The starting design was a nanobody modelled against methionyl-tRNA formyltransferase from Bacillota, possibly a single domain of it. All structures and binding effects here were calculated, and none was observed experimentally.

Target: MNIEIEPLFTERVDFDTFSKSDLRAVKIVNCEEVPKSSKLLKFTLDDGTNDERIILSGIKEFYRPEELIGKNVIAILNLPPRNMMGMESNGMLLSFECKVDGKEIVKLSFIDDGVIPGSKLY

Starting nanobody: QVQLQESGGGLVQPGGSLRLSCAASGTRIGFYDMGWYRQAPGKERELVASIDFNRFIQYAESVEGRFTISRDNVKNTLYLQMNSLKPEDTAMYYCRDIDTGSWGQGTQVTVSS

A model of the two together, with the target as the first chain:
Amino acid sequence: MNIEIEPLFTERVDFDTFSKSDLRAVKIVNCEEVPKSSKLLKFTLDDGTNDERIILSGIKEFYRPEELIGKNVIAILNLPPRNMMGMESNGMLLSFECKVDGKEIVKLSFIDDGVIPGSKLY
Amino acid sequence: QVQLQESGGGLVQPGGSLRLSCAASGTRIGFYDMGWYRQAPGKERELVASIDFNRFIQYAESVEGRFTISRDNVKNTLYLQMNSLKPEDTAMYYCRDIDTGSWGQGTQVTVSS
């Protein structure tokens, strides 16, 4: 089994820069395929507010929507909004990447079910 | 400083295939919007394909279905797989970090009999 992992950092970051990223626990309340897209899943997220948050992510080849509903993951919430396939995407779900025997492996940042949606990551 | 180095261009017959590579340094391409552009003689550079940090991919209509953009975050390398090449695909191909505006030096693709 040949495992390839991105090398560790070459530059250090200061805490002020790191702390500007609004990293939160979010709960996947719905997940669905995006019509006419071979890559995108549409996530409806509980971010701890009364409003639903929509994030689009190109991880369709790694997950079926039904296996994701109800899971908690880590997201960065304060990236500039992006329009994708006529929809606004607000943030990014964090994932881990490596290669095993030349094949890309992508895993979402699943977290404990006891973490409350909207909780801040430190 | 971002540095982008393209490779994989060459001379190919119509219907053939090439895979372009763009090795990046000074940035981690998985966090940024990356793209392939091309410039034919006497023309302006045009977007061929882009991939953003969320894996959202866009293609120019003229190449959709024939070209595939991808990235390898482990190798910090952007790829363009070009299949079913046509003479009108002949151009200098450039890798771009769209967020910083940085360009590579380009790699020539020539499609002729």

Numbering is sequential along each chain. The binder's CDR2 lay against the target's Leu40, Gly58, Met84, Met85 and Met92, with Arg55 reaching the target's Glu97 and Glu104. In CDR1, Arg28 and Asp33 paired with the target's Glu6 and Arg82, while framework residues 72 to 75 sat near the target's Lys99.

## Variant 1: D33Y/D52Y

The binder's Asp33 formed a salt bridge with the target's Arg82, and Asp52 in CDR2 grazed Arg82 and Met84. With tyrosine at both, predicted binding was reduced. No reliable pose emerged, perhaps through lost charge pairing or added bulk.

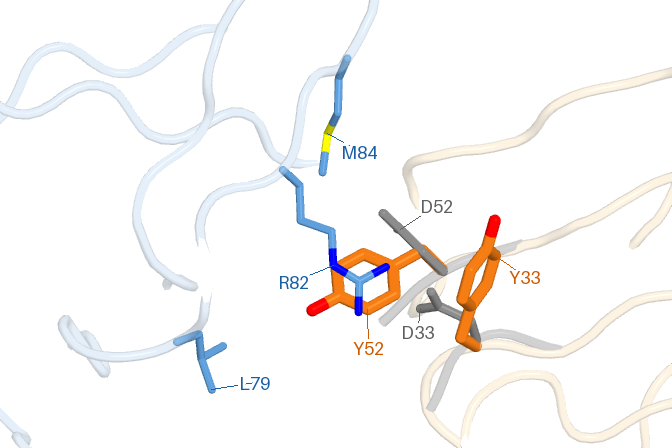
D33Y/D52Y laid onto the earlier pose, with old side chains gray, new ones orange and target Leu79, Arg82 and Met84 blue. Each close-up shows one of several predicted models, with close polar atoms joined by dashes; the text counts only contacts that most of the models share.

## Variant 2: D52Q/F56Y

Asp52 lay at the edge of contact, whereas Phe56 in CDR2 packed against the target's Leu40, Met84 and Met85. Predicted binding was essentially unchanged. Tyr56 kept all three partners, Gln52 only brushed Met84, and the binder's Asn73 gained packing against the target's Glu97. The hydrophobic patch seemed to accept either ring.

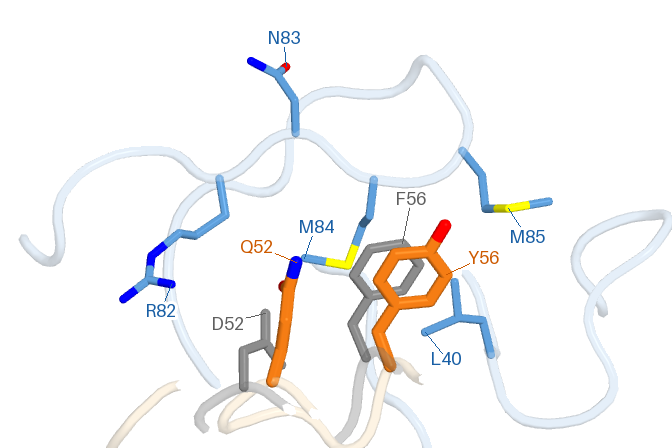
D52Q/F56Y beside target Leu40, Arg82, Met84 and Met85.

## Variant 3: R28K/R55A

Arg28 was salt-bridged to the target's Glu6. Arg55 rested on the target's Gly58 and bridged to Glu97 and Glu104. Predicted affinity was lower after these swaps, and the binder could not be placed with confidence. Lysine keeps a positive charge and alanine does not, making R55A the likelier cause, though it was not tested alone.

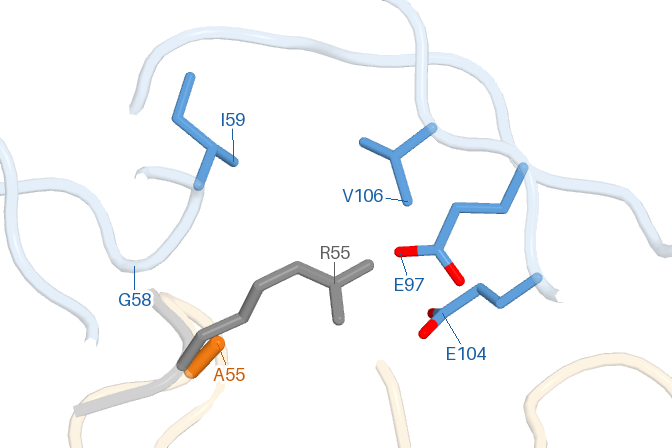
R55A laid onto the earlier pose, near target Gly58, Glu97 and Glu104.

## Variant 4: Y32I/F56Y

Tyr32 in CDR1 had no consistent target contact, and Phe56 sat on the target's Leu40, Met84 and Met85. This pair improved predicted binding and became the running best. Ile32 likewise made no consistent contact and Tyr56 packed as phenylalanine had, so the contacts did not explain the gain.

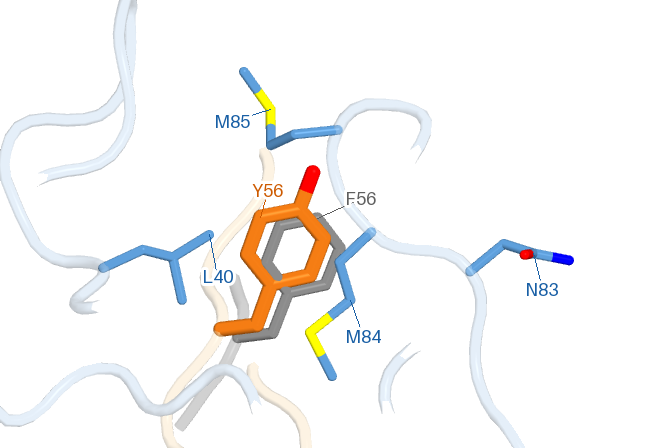
F56Y with target Leu40, Asn83, Met84 and Met85.

## Variant 5: R55L/Y56V

These swaps replaced Arg55, partner of the target's Glu97 and Glu104, and Tyr56, which covered the leucine and methionine patch. Predicted affinity was far lower, with no dependable pose. Leucine cannot pair with glutamates, and valine probably covers too little of the patch.

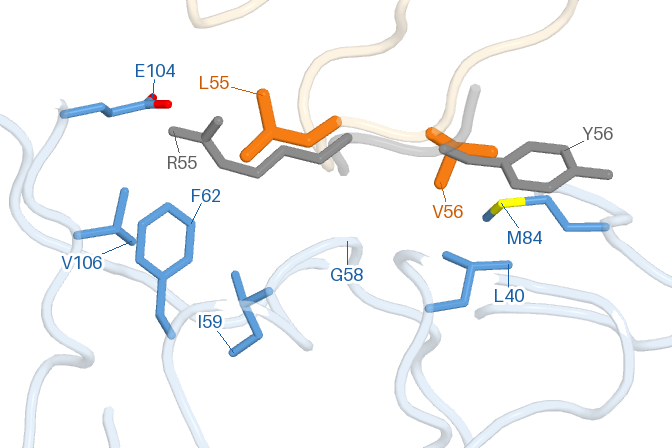
R55L/Y56V among target Leu40, Gly58, Met84 and Glu104.

## Variant 6: R55I/Y56L

The same salt-bridging arginine and packed tyrosine became isoleucine and leucine. Predicted binding was sharply reduced, and the pose was again uncertain. Hydrophobicity alone apparently could not replace a charge and a ring.

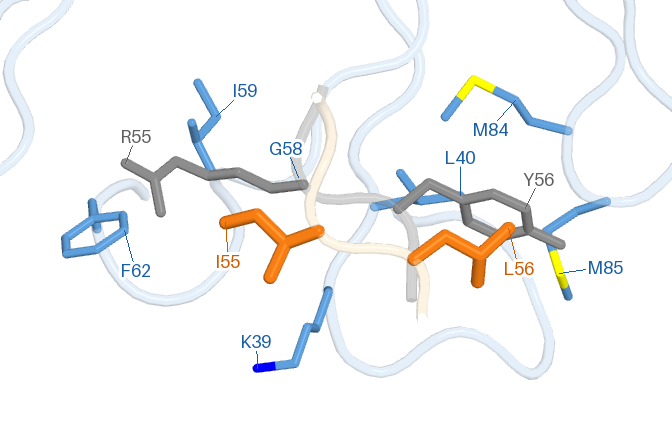
R55I/Y56L near target Leu40, Gly58, Met84 and Met85.

## Variant 7: N54Y

In the running best, Asn54 of CDR2 hydrogen-bonded to the backbone of the target's Leu56 and Gly91, paired backbone to backbone with Gly58, and packed against Met84 and Met92. Tyrosine here gave much lower predicted affinity and no trustworthy pose. A large ring probably could neither fit this enclosed spot nor reproduce the small amide's hydrogen bonds.

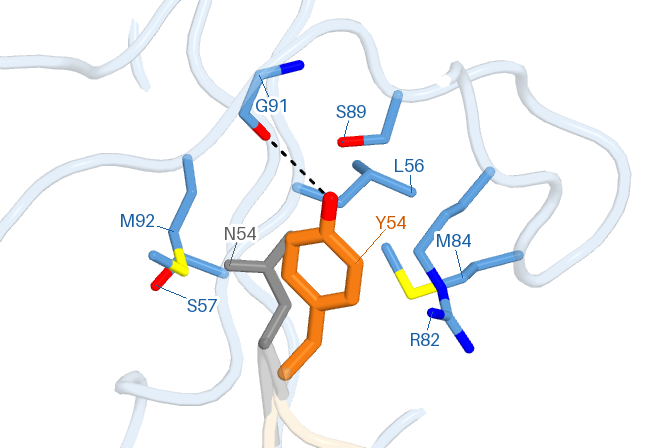
N54Y among target Leu56, Met84, Gly91 and Met92.

## Variant 8: D52N

Asp52, lightly touching the target's Arg82 and Met84, became its neutral amide counterpart. Predicted affinity was higher, and the swap was carried forward. Asn52 touched the target just as lightly, but the binder's Tyr56 gained a hydrogen bond to the target's Met85 backbone, and Asp99 in CDR3 gained a salt bridge with Arg82. The benefit may have been indirect, with the lost charge letting nearby residues settle better.

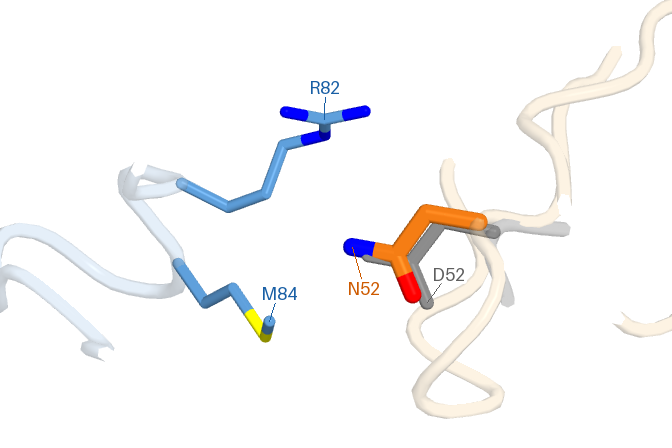
D52N beside target Arg82 and Met84.

## Variant 9: R28K/F31Q

Arg28 packed and paired with the target's Glu6, and Phe31, also in CDR1, leaned on the target's Met92. The variant showed reduced predicted binding. Lys28 kept the salt bridge but not the packing, Gln31 lost Met92, and the binder's Val74 no longer packed against the target's Lys99. Lost nonpolar contact was a plausible cause, though neither swap was isolated.

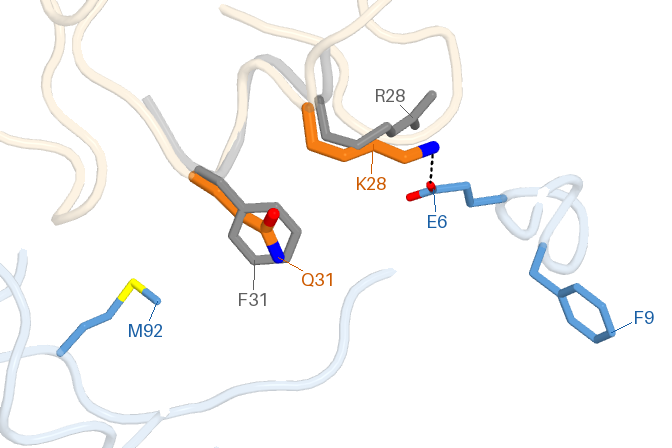
R28K/F31Q with target Glu6, Phe9 and Met92.

## Variant 10: R28F/I57H

Arg28 held the target's Glu6, while Ile57 in CDR2 lay against the target's Lys39. Predicted affinity came out lower. Both new side chains still packed against those partners, but Phe28 could not form a salt bridge, which may have accounted for the drop.

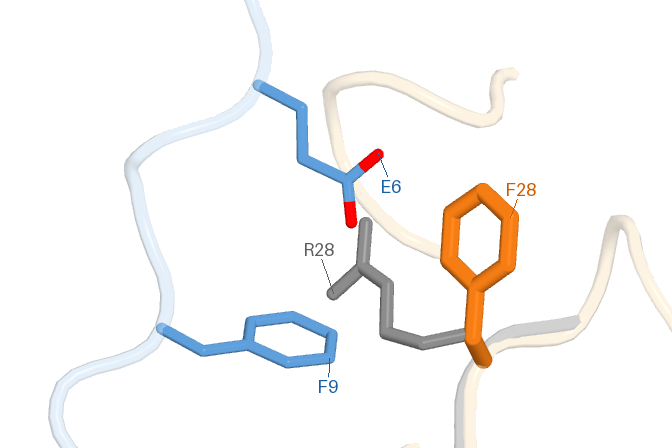
R28F near target Glu6 and Phe9.

## Variant 11: R55S/Y56T

Arg55 now packed against the target's Gly58 and Val106 and bridged to Glu97. Tyr56 covered its patch and bonded to the target's Met85 backbone. With serine and threonine, predicted binding was greatly reduced and no pose was convincing. These short polar side chains presumably lacked the reach, charge and surface of the originals.

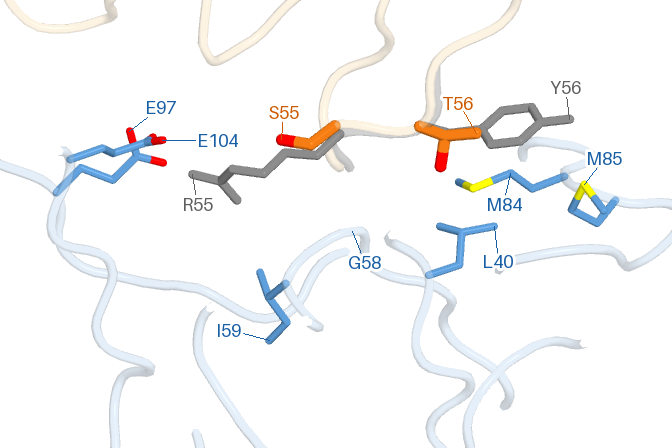
R55S/Y56T laid onto the earlier pose, near target Leu40, Met85, Glu97 and Glu104.

## Variant 12: N52Q

Asn52, barely in contact with the target's Arg82 and Met84, was lengthened by one methylene. Predicted affinity was far lower. Gln52 made the same faint contacts, but the binder's Phe31 lost the target's Met92, and Asn54 lost its packing against the target's Leu56 and its bond to Gly91. The longer chain may have displaced these neighbours. Glutamine had been tolerated in variant 2, in place of aspartate, so its cost seemed to depend on context.

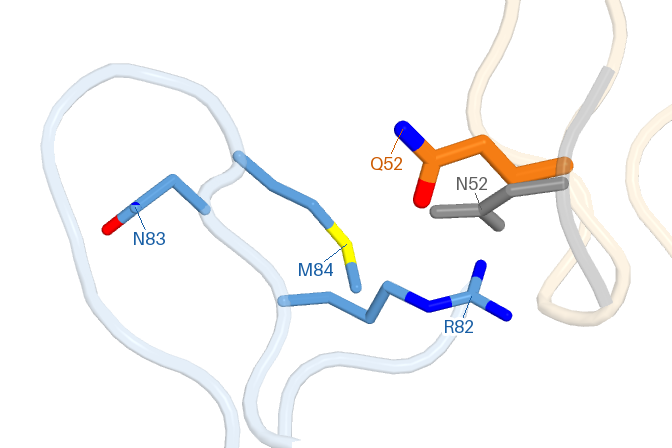
N52Q beside target Arg82, Asn83 and Met84.

## Variant 13: F53D/D99G

Phe53 in CDR2 packed against the target's Leu79, Arg82 and Met92, and Asp99 was salt-bridged to Arg82. Together the swaps reduced predicted binding. Asp53 made its own bridge to Arg82 and kept Met92 but not Leu79, Gly99 made no lasting contact, and the binder's Asn54 lost the target's Leu56. The new bridge apparently did not offset the losses.

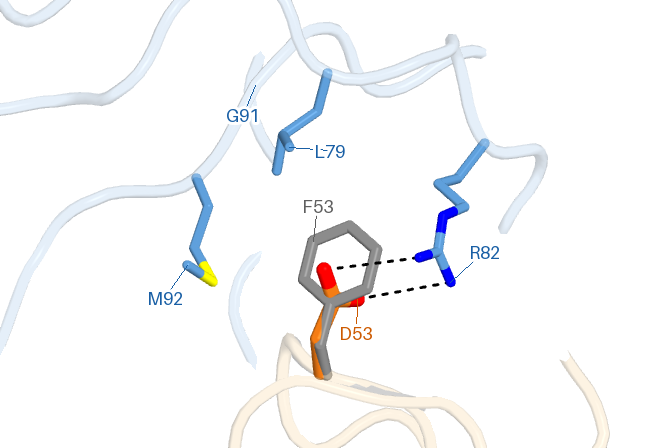
F53D with target Leu79, Arg82, Gly91 and Met92.

## Variant 14: D33E/F53N

Both Asp33 and Phe53 engaged the target's Arg82, the first by charge and the second by packing that extended to Leu79 and Met92. Predicted binding was improved, making this the running best. Glu33 kept the salt bridge, and Asn53 hydrogen-bonded to Arg82 while still touching Met92. The Leu79 contact and Asn54's hold on the target's Leu56 were lost here too, so those losses alone probably did not explain variant 13. Surrounding Arg82 with polar partners, Asp99 included, may have helped, but the two swaps could not be separated.

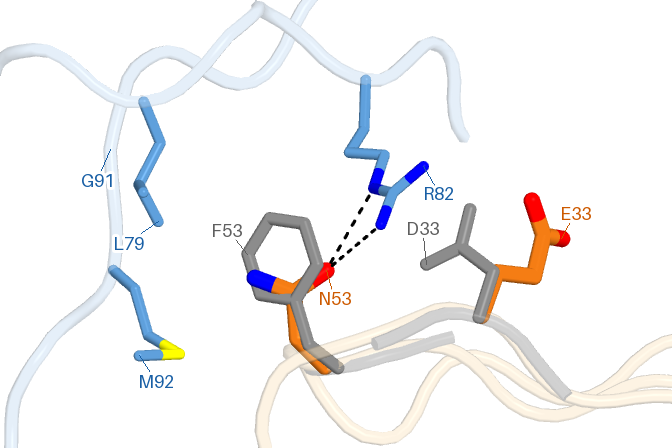
D33E/F53N with target Leu79, Arg82, Gly91 and Met92.

## Variant 15: T100S

Thr100 in CDR3 made no regular contact with the target. Serine left predicted binding about the same, and the swap was not kept. It also stayed clear of the target, so the missing methyl probably mattered little.

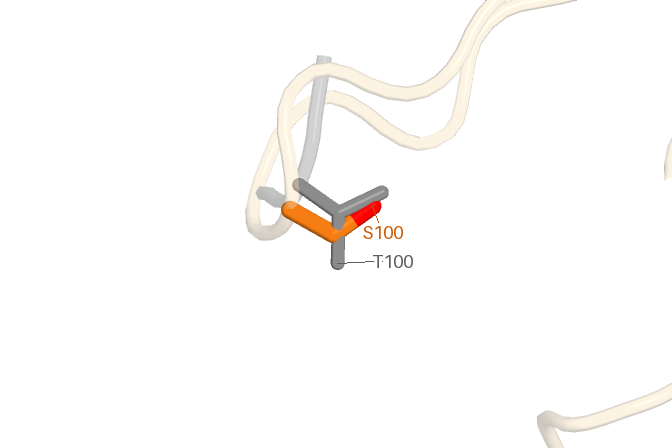
T100S, with no target residue close enough to be drawn.

## Variant 16: I32N/N52D

Ile32 now grazed the target's Arg82, and Asn52 grazed Arg82 and Met84. Predicted affinity was lower for this pair. Asn32 remained marginal, while Asp52 gained packing and a salt bridge with Arg82. That gain did not explain the decline, although the direction agreed with variant 8's preference for asparagine at 52.

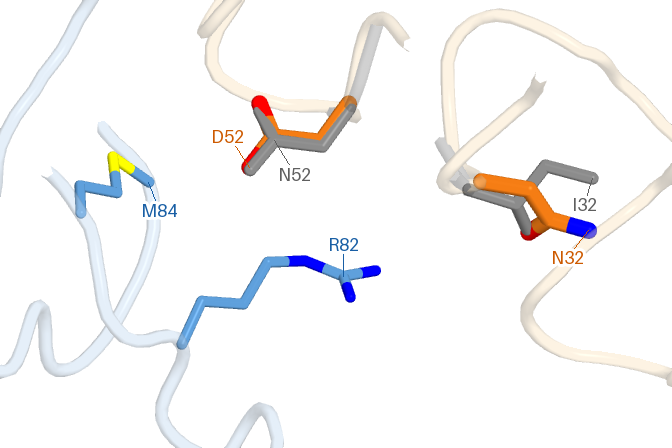
I32N/N52D beside target Arg82 and Met84.

## What the target wants

The best design overall was variant 14, carrying Y32I/D33E/D52N/F53N/F56Y. Its predicted affinity was far higher than that of the start, and its interface was modelled with confidence.

Final nanobody: QVQLQESGGGLVQPGGSLRLSCAASGTRIGFIEMGWYRQAPGKERELVASINNNRYIQYAESVEGRFTISRDNVKNTLYLQMNSLKPEDTAMYYCRDIDTGSWGQGTQVTVSS

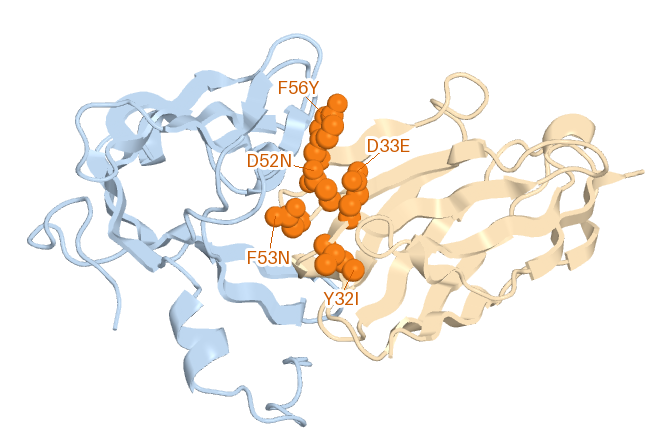
The final complex, with the target pale blue, the binder pale orange and side chains differing from the start as orange spheres.

The predictions favored an interface centred on CDR2: a small amide at 54 against the target's backbone, arginine at 55 facing its glutamates, and an aromatic ring at 56 over its Leu40, Met84 and Met85. The target's Arg82 was best served by the binder's Glu33, Asn53 and Asp99, with a short, neutral Asn52 alongside. At the edges, the favored design kept Arg28 on the target's Glu6, Phe31 on Met92 and Ile57 on Lys39. Framework Asp72, Asn73 and Val74 also made contact but were never varied.

The predictions argued against bulk at 54, lengthening Asn52, and removing the charge at 55 together with the ring at 56. Another acid beside the target's Arg82 was no guarantee of better predicted binding, even when it formed a salt bridge.